The starting design is a 67-residue helical minibinder that rests its second and third helices against a tRNA(adenine(34)) deaminase from Bacillota. All structures and binding effects described here are computed, not measured.

Target sequence: MDIKYFTKEMIREAYKAYKLDEIPVGCLIVKNNTIISRSYNTKYSTNIPINHAEILSIINSCKILNSLYLDNCSMFISLEPCTMCTGAIIESRIKNIFIGSSNPFNGFFSKNYYNHLPNLNITWLNDTTSEFLINKFFIKKRTKL

Starting design: NERLRTPRAKAAIREARDRNKRNGLRAAKAYLFDQVENRGVDILTVLDVIQVVQFGNDPEIEAVLRQ

From binder helix 2, K29 and F33 meet the target around T129 and F132, while E37 forms a salt bridge with the target's K136. From helix 3, I43, L44, L47 and D48 line up along the target's K8, I11, R12 and Y15. Every change below is in the binder.

## Step 1: positions 29 and 31

K29 hydrogen-bonds to the target's T128 and T129 and touches F132; Y31 has no lasting target contact. What does K29→I/Y31→W do?

It is predicted to strengthen binding greatly and becomes the current lead. I29 touches the same residues without hydrogen bonds, W31 stays off the interface, and binder R26 gains a salt bridge to the target's E131. A nonpolar side chain may suit this patch better than a charge, though neither change is tested alone.

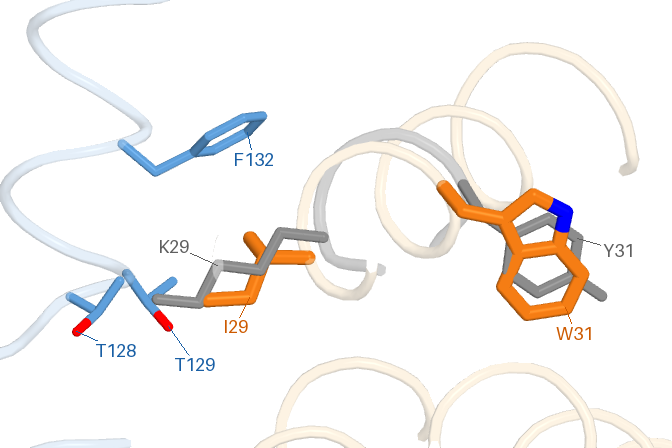
K29→I/Y31→W with target T128, T129 and F132; in close-ups, old side chains are gray, new ones orange and target residues blue. Each close-up shows one of several predicted models, with close polar atoms joined by dashes; some don't hold up in repeat predictions, and the text doesn't count them.

## Step 2: positions 25 and 37

L25 now rests on the target's T128, and E37 pairs with K136. How does L25→I/E37→D fare?

It scores about level with the current lead, which stays. D37 keeps the salt bridge and adds a hydrogen bond to the target's Y15, but I25 only grazes T128. A gain and a loss may cancel.

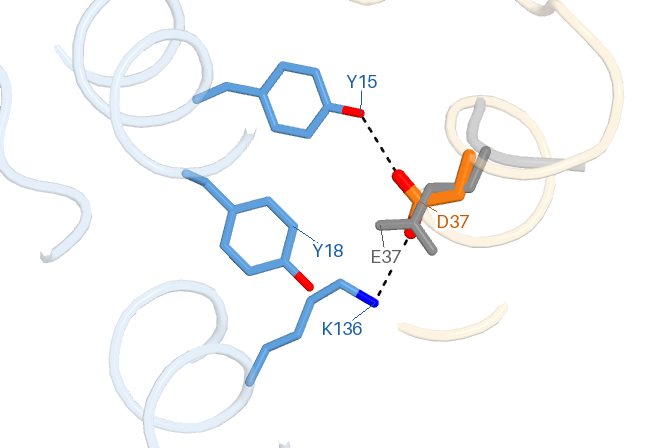
E37→D with target Y15, Y18 and K136.

## Step 3: positions 37 and 59

E37 still pairs with the target's K136, while P59, in helix 4, is off the interface. What about E37→D/P59→A?

This pair is expected to help and is carried forward. D37 again engages both Y15 and K136, so the shorter acid may fit better. A59 makes no steady contact, but could contribute through the binder's fold.

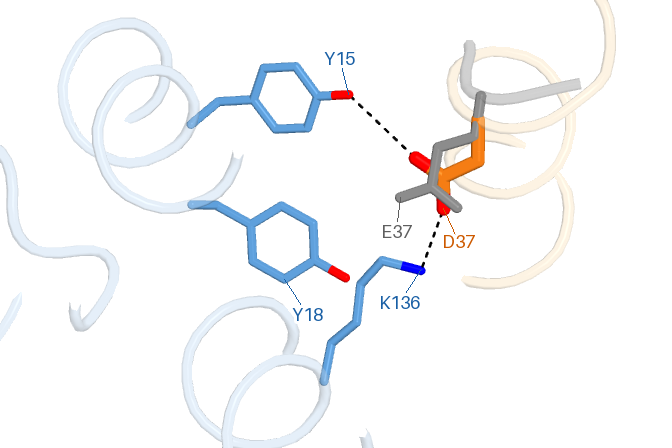
E37→D with target Y15, Y18 and K136.

## Step 4: positions 43, 44 and 55

In helix 3, I43 touches the target's Y15, L44 its R12, and F55 its K4. What follows from I43→M/L44→M/F55→H?

The result scores far below the current lead. Each replacement keeps its partner, although binder Q51 loses its hold on K4, including a backbone hydrogen bond. The contacts hardly explain so large a drop.

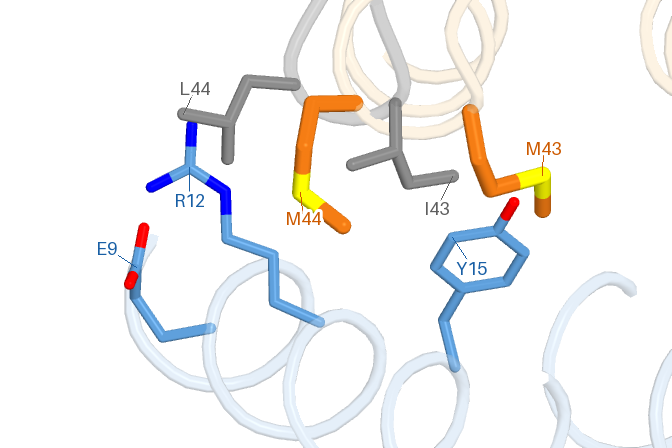
L44→M/I43→M with target E9, R12 and Y15.

## Step 5: positions 29 and 33

I29 lies against the target's T128, T129 and F132, and F33 against Y15, T129, F132 and L133. How do the leucines of I29→L/F33→L compare?

They are predicted to weaken binding sharply. L29 loses T129, and L33 keeps only F132. Leucine is probably too small to span the site that the ring fills.

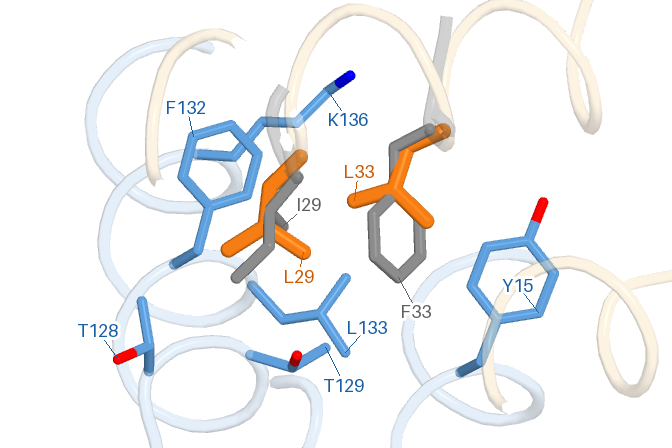
F33→L/I29→L with target Y15, T128, T129, F132, L133 and K136.

## Step 6: positions 29, 36 and 44

I29 sits on the target's T128, T129 and F132, V36 on Y15, and L44 on R12. Where does I29→L/V36→A/L44→D leave the design?

It is expected to be a stronger binder and becomes the current lead. L29 keeps isoleucine's contacts, A36 just brushes Y15, and D44 forms a salt bridge with R12. That charge pairing is a plausible cause, though it is not isolated.

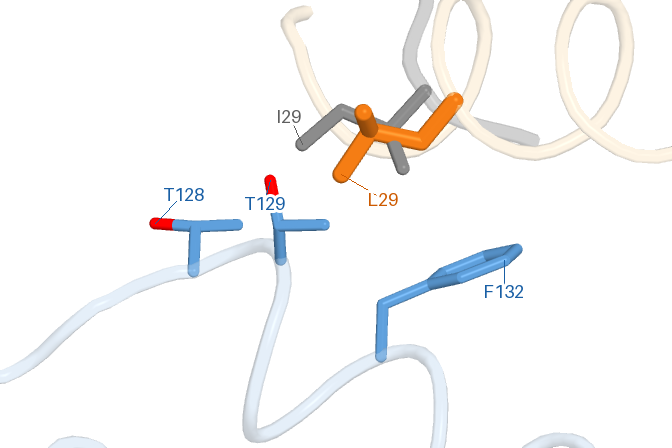
I29→L with target T128, T129 and F132.

## Step 7: positions 44 and 55

D44 pairs with the target's R12, and F55 leans on K4. What is the effect of D44→W/F55→S?

This is expected to hurt. W44 lies against R12 but cannot balance its charge, and little S55 scarcely reaches K4. Either loss could be responsible.

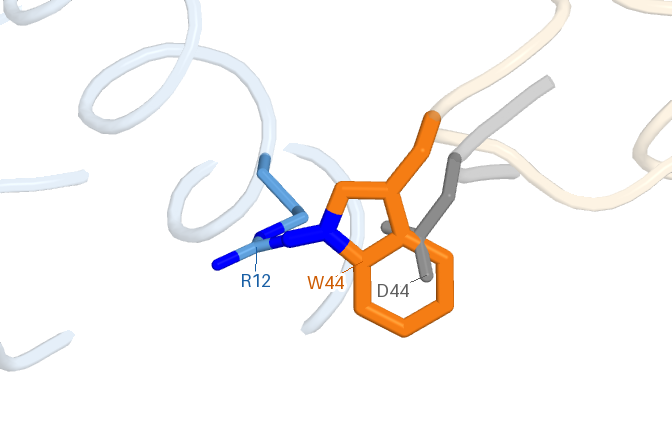
D44→W with target R12.

## Step 8: positions 33, 36 and 37

F33 spans the target's Y15, T129, F132 and L133; A36 grazes Y15; D37 bonds to Y15 and K136. What happens with F33→Y/A36→R/D37→E?

The design scores far below the current lead. It has no reliable modelled placement, so contacts cannot explain why. Enlarging these neighbours together may crowd the interface.

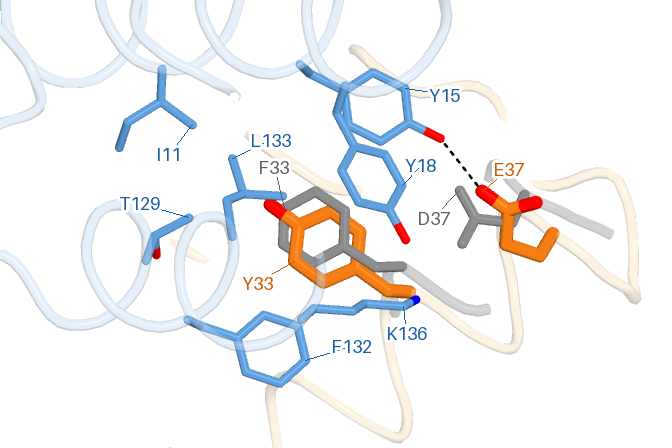
F33→Y/D37→E with target I11, Y15, Y18, T129, F132, L133 and K136.

## Step 9: positions 33 and 37

F33 reaches from the target's Y15 to L133, and D37 holds Y15 and K136. How does F33→L/D37→R turn out?

A much weaker binder is expected. L33 touches only Y15 and F132. R37 finds Y15 and Y18, but gives up the salt bridge and brings positive charge near the target's K140. Poorer filling and repulsion probably add up.

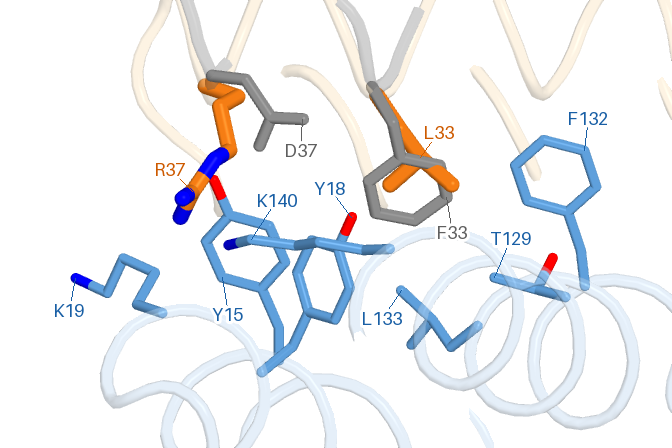
F33→L/D37→R with target Y15, Y18, K19, T129, F132, L133 and K140.

## Step 10: positions 37 and 55

With D37 bonded to the target's Y15 and K136, and F55 against K4, what does D37→S/F55→K bring?

It is predicted to weaken binding. S37 keeps a hydrogen bond to Y15 but no salt bridge, while K55 sets lysine beside lysine. Both likely worsen the charge match.

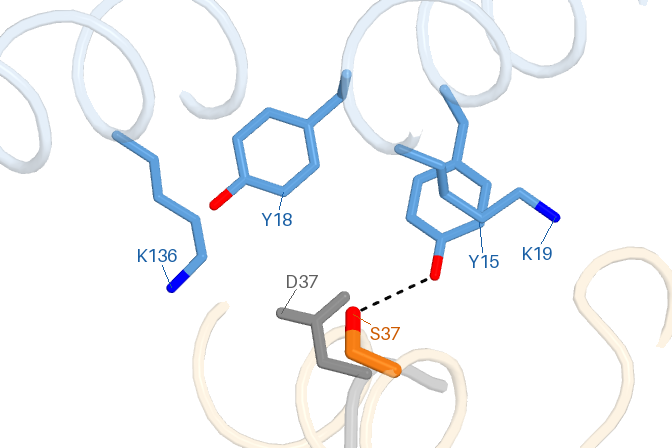
D37→S with target Y15, Y18, K19 and K136.

## Step 11: positions 29 and 37

L29 covers the target's T128, T129 and F132, and D37 links Y15 and K136. What comes of L29→F/D37→S?

The pair is expected to hurt badly. F29 keeps leucine's partners, but binder L25 and R26 leave T128, and the salt bridges to the target's E131 and K136 disappear. The ring may displace its neighbours, compounding the loss of the acid.

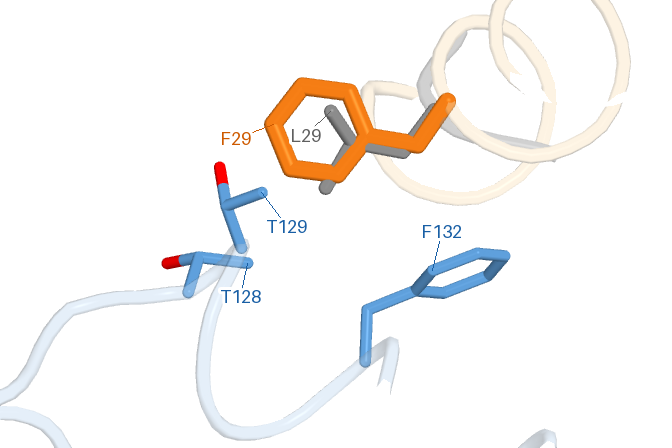
L29→F with target T128, T129 and F132.

## Step 12: positions 43, 47 and 50

I43 meets the target's Y15, L47 its K8, I11 and R12, and I50 skims T129. How does the conservative set I43→V/L47→M/I50→L compare?

It scores below the current lead. V43 and M47 keep their partners, and L50 settles against I11 and T129. Binder Q54 gains hydrogen bonds, while Q51 loses its bond to the target's K4. These mixed shifts offer no clear explanation.

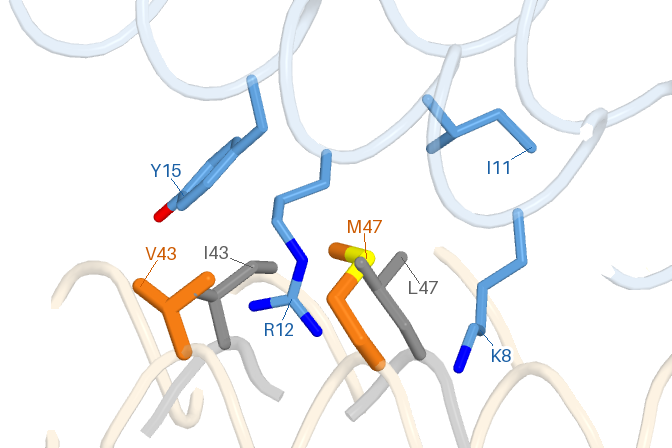
L47→M/I43→V with target K8, I11, R12 and Y15.

## Step 13: positions 36 and 37

A36 hardly reaches the target's Y15, while D37 bonds to both Y15 and K136. What should we expect from A36→F/D37→E?

Binding is predicted to weaken greatly. F36 presses on Y15, but E37 makes only glancing contacts, and binder L47 loses the target's I11. Bulk at 36 may push the binder out of position.

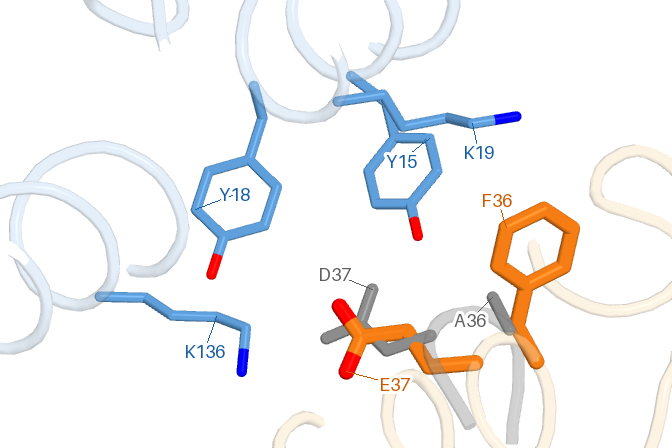
D37→E/A36→F with target Y15, Y18, K19 and K136.

## Step 14: positions 20 and 29

N20, in helix 1, has no steady target contact; L29 lies on the target's T128, T129 and F132. What does N20→S/L29→K do?

It is expected to give a weaker binder. S20 remains off the interface. K29 hydrogen-bonds to the threonines, yet binder L25 and R26 lose T128, and R26 loses E131. This largely reverses step 1, suggesting that position 29 prefers to be nonpolar.

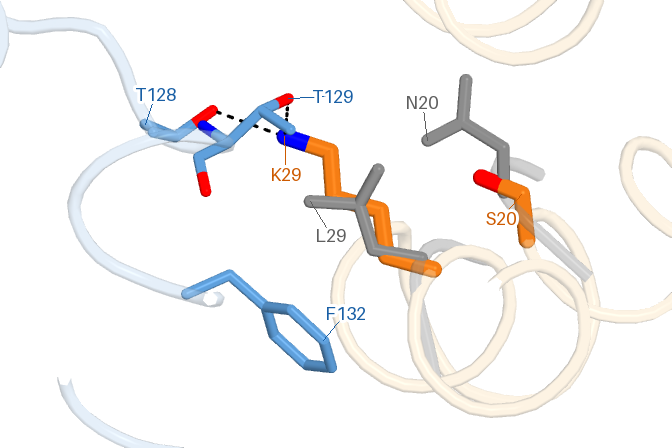
L29→K/N20→S with target T128, T129 and F132.

## Step 15: positions 33, 37 and 43

F33, D37 and I43 all touch the target's Y15, with F33 also against F132 and L133, and D37 paired with K136. What about F33→E/D37→Y/I43→V?

This scores far below the current lead, and its position on the target is too uncertain to read contacts. Putting a charge in a nonpolar site while removing K136's partner is a plausible cause.

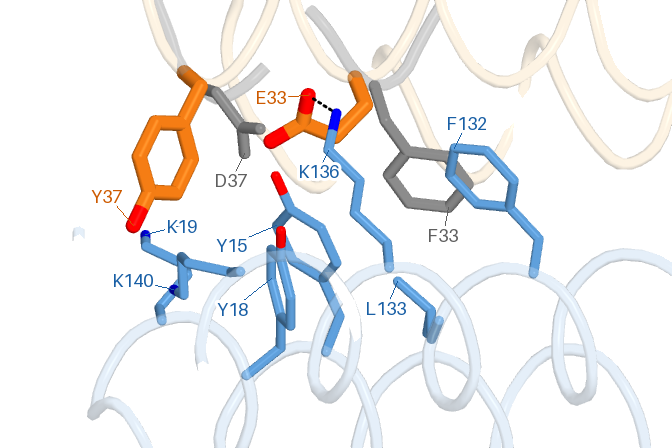
F33→E/D37→Y with target Y15, Y18, K19, F132, L133, K136 and K140.

## Step 16: positions 29 and 60

L29 rests on the target's T128, T129 and F132; E60, in helix 4, is off the interface. How does L29→I/E60→Q fare?

Predicted binding is essentially unchanged, and the current lead stays. I29 makes the same contacts and Q60 no lasting ones. Leucine and isoleucine seem interchangeable here, which points toward F33→L as the trouble in step 5.

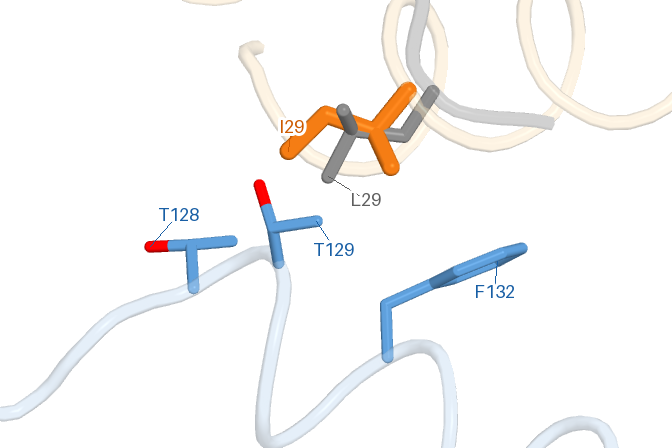
L29→I with target T128, T129 and F132.

## Step 17: positions 25, 33 and 55

L25 touches the target's T128, F33 its Y15, T129, F132 and L133, and F55 its K4. What follows from L25→I/F33→H/F55→A?

A far weaker binder is expected, with no dependable placement to inspect. Histidine's smaller, polar ring may suit the F33 site poorly, though the other changes could share the blame.

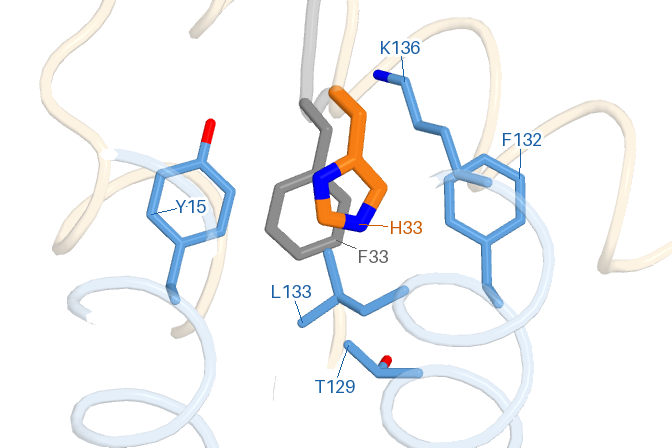
F33→H with target Y15, T129, F132, L133 and K136.

## Step 18: positions 12, 29 and 37

A12, in helix 1, has no steady contact; L29 meets the target's T128, T129 and F132; D37 holds Y15 and K136. Where does A12→L/L29→I/D37→E land?

It scores about even with the current lead, which is kept. L12 stays off the interface, I29 keeps its partners, and E37 retains the salt bridge without the Y15 bond. The charge at 37 thus seems to matter more than that hydrogen bond.

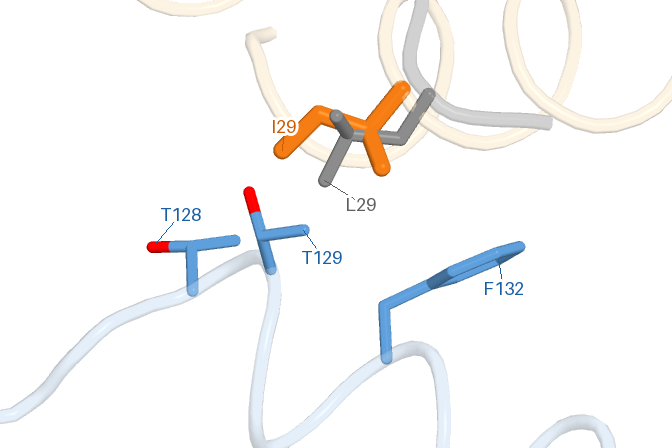
L29→I with target T128, T129 and F132.

## What this target wants

The best design is that of step 6, carrying K29→L/Y31→W/V36→A/E37→D/L44→D/P59→A. It is predicted to bind far more strongly than the start, with a confidently modelled interface.

Final design: NERLRTPRAKAAIREARDRNKRNGLRAALAWLFDQADNRGVDIDTVLDVIQVVQFGNDAEIEAVLRQ

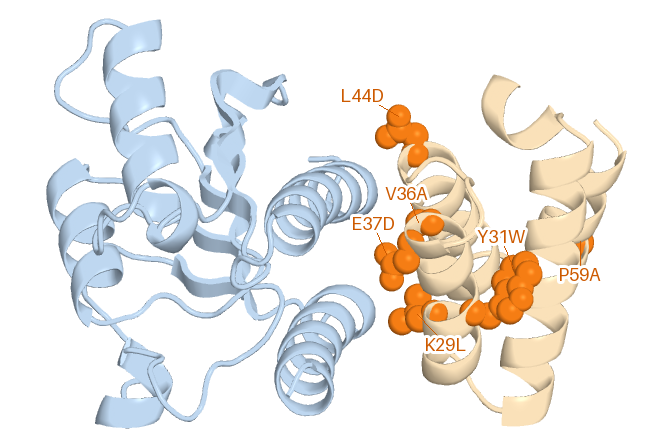
The whole final complex, with the target pale blue, the binder pale orange and side chains that differ from the start as orange spheres.

The predictions favor a nonpolar centre flanked by acids. Binder position 33 is best kept as phenylalanine, spanning the target's Y15, T129, F132 and L133; every design replacing it scores far lower, though always with other changes. Position 29 suits leucine or isoleucine against T128, T129 and F132. Acids at binder 37 and 44 pair with the target's K136 and R12, alongside the unchanged bridge from binder D48 to K8. The best design also keeps binder I43, L47 and F55 against the target's first helix.

The predictions argue against lysine or a ring at 29, smaller or polar residues at 33, bulk at 36, and positive charge at 37 or 55, near the target's own lysines.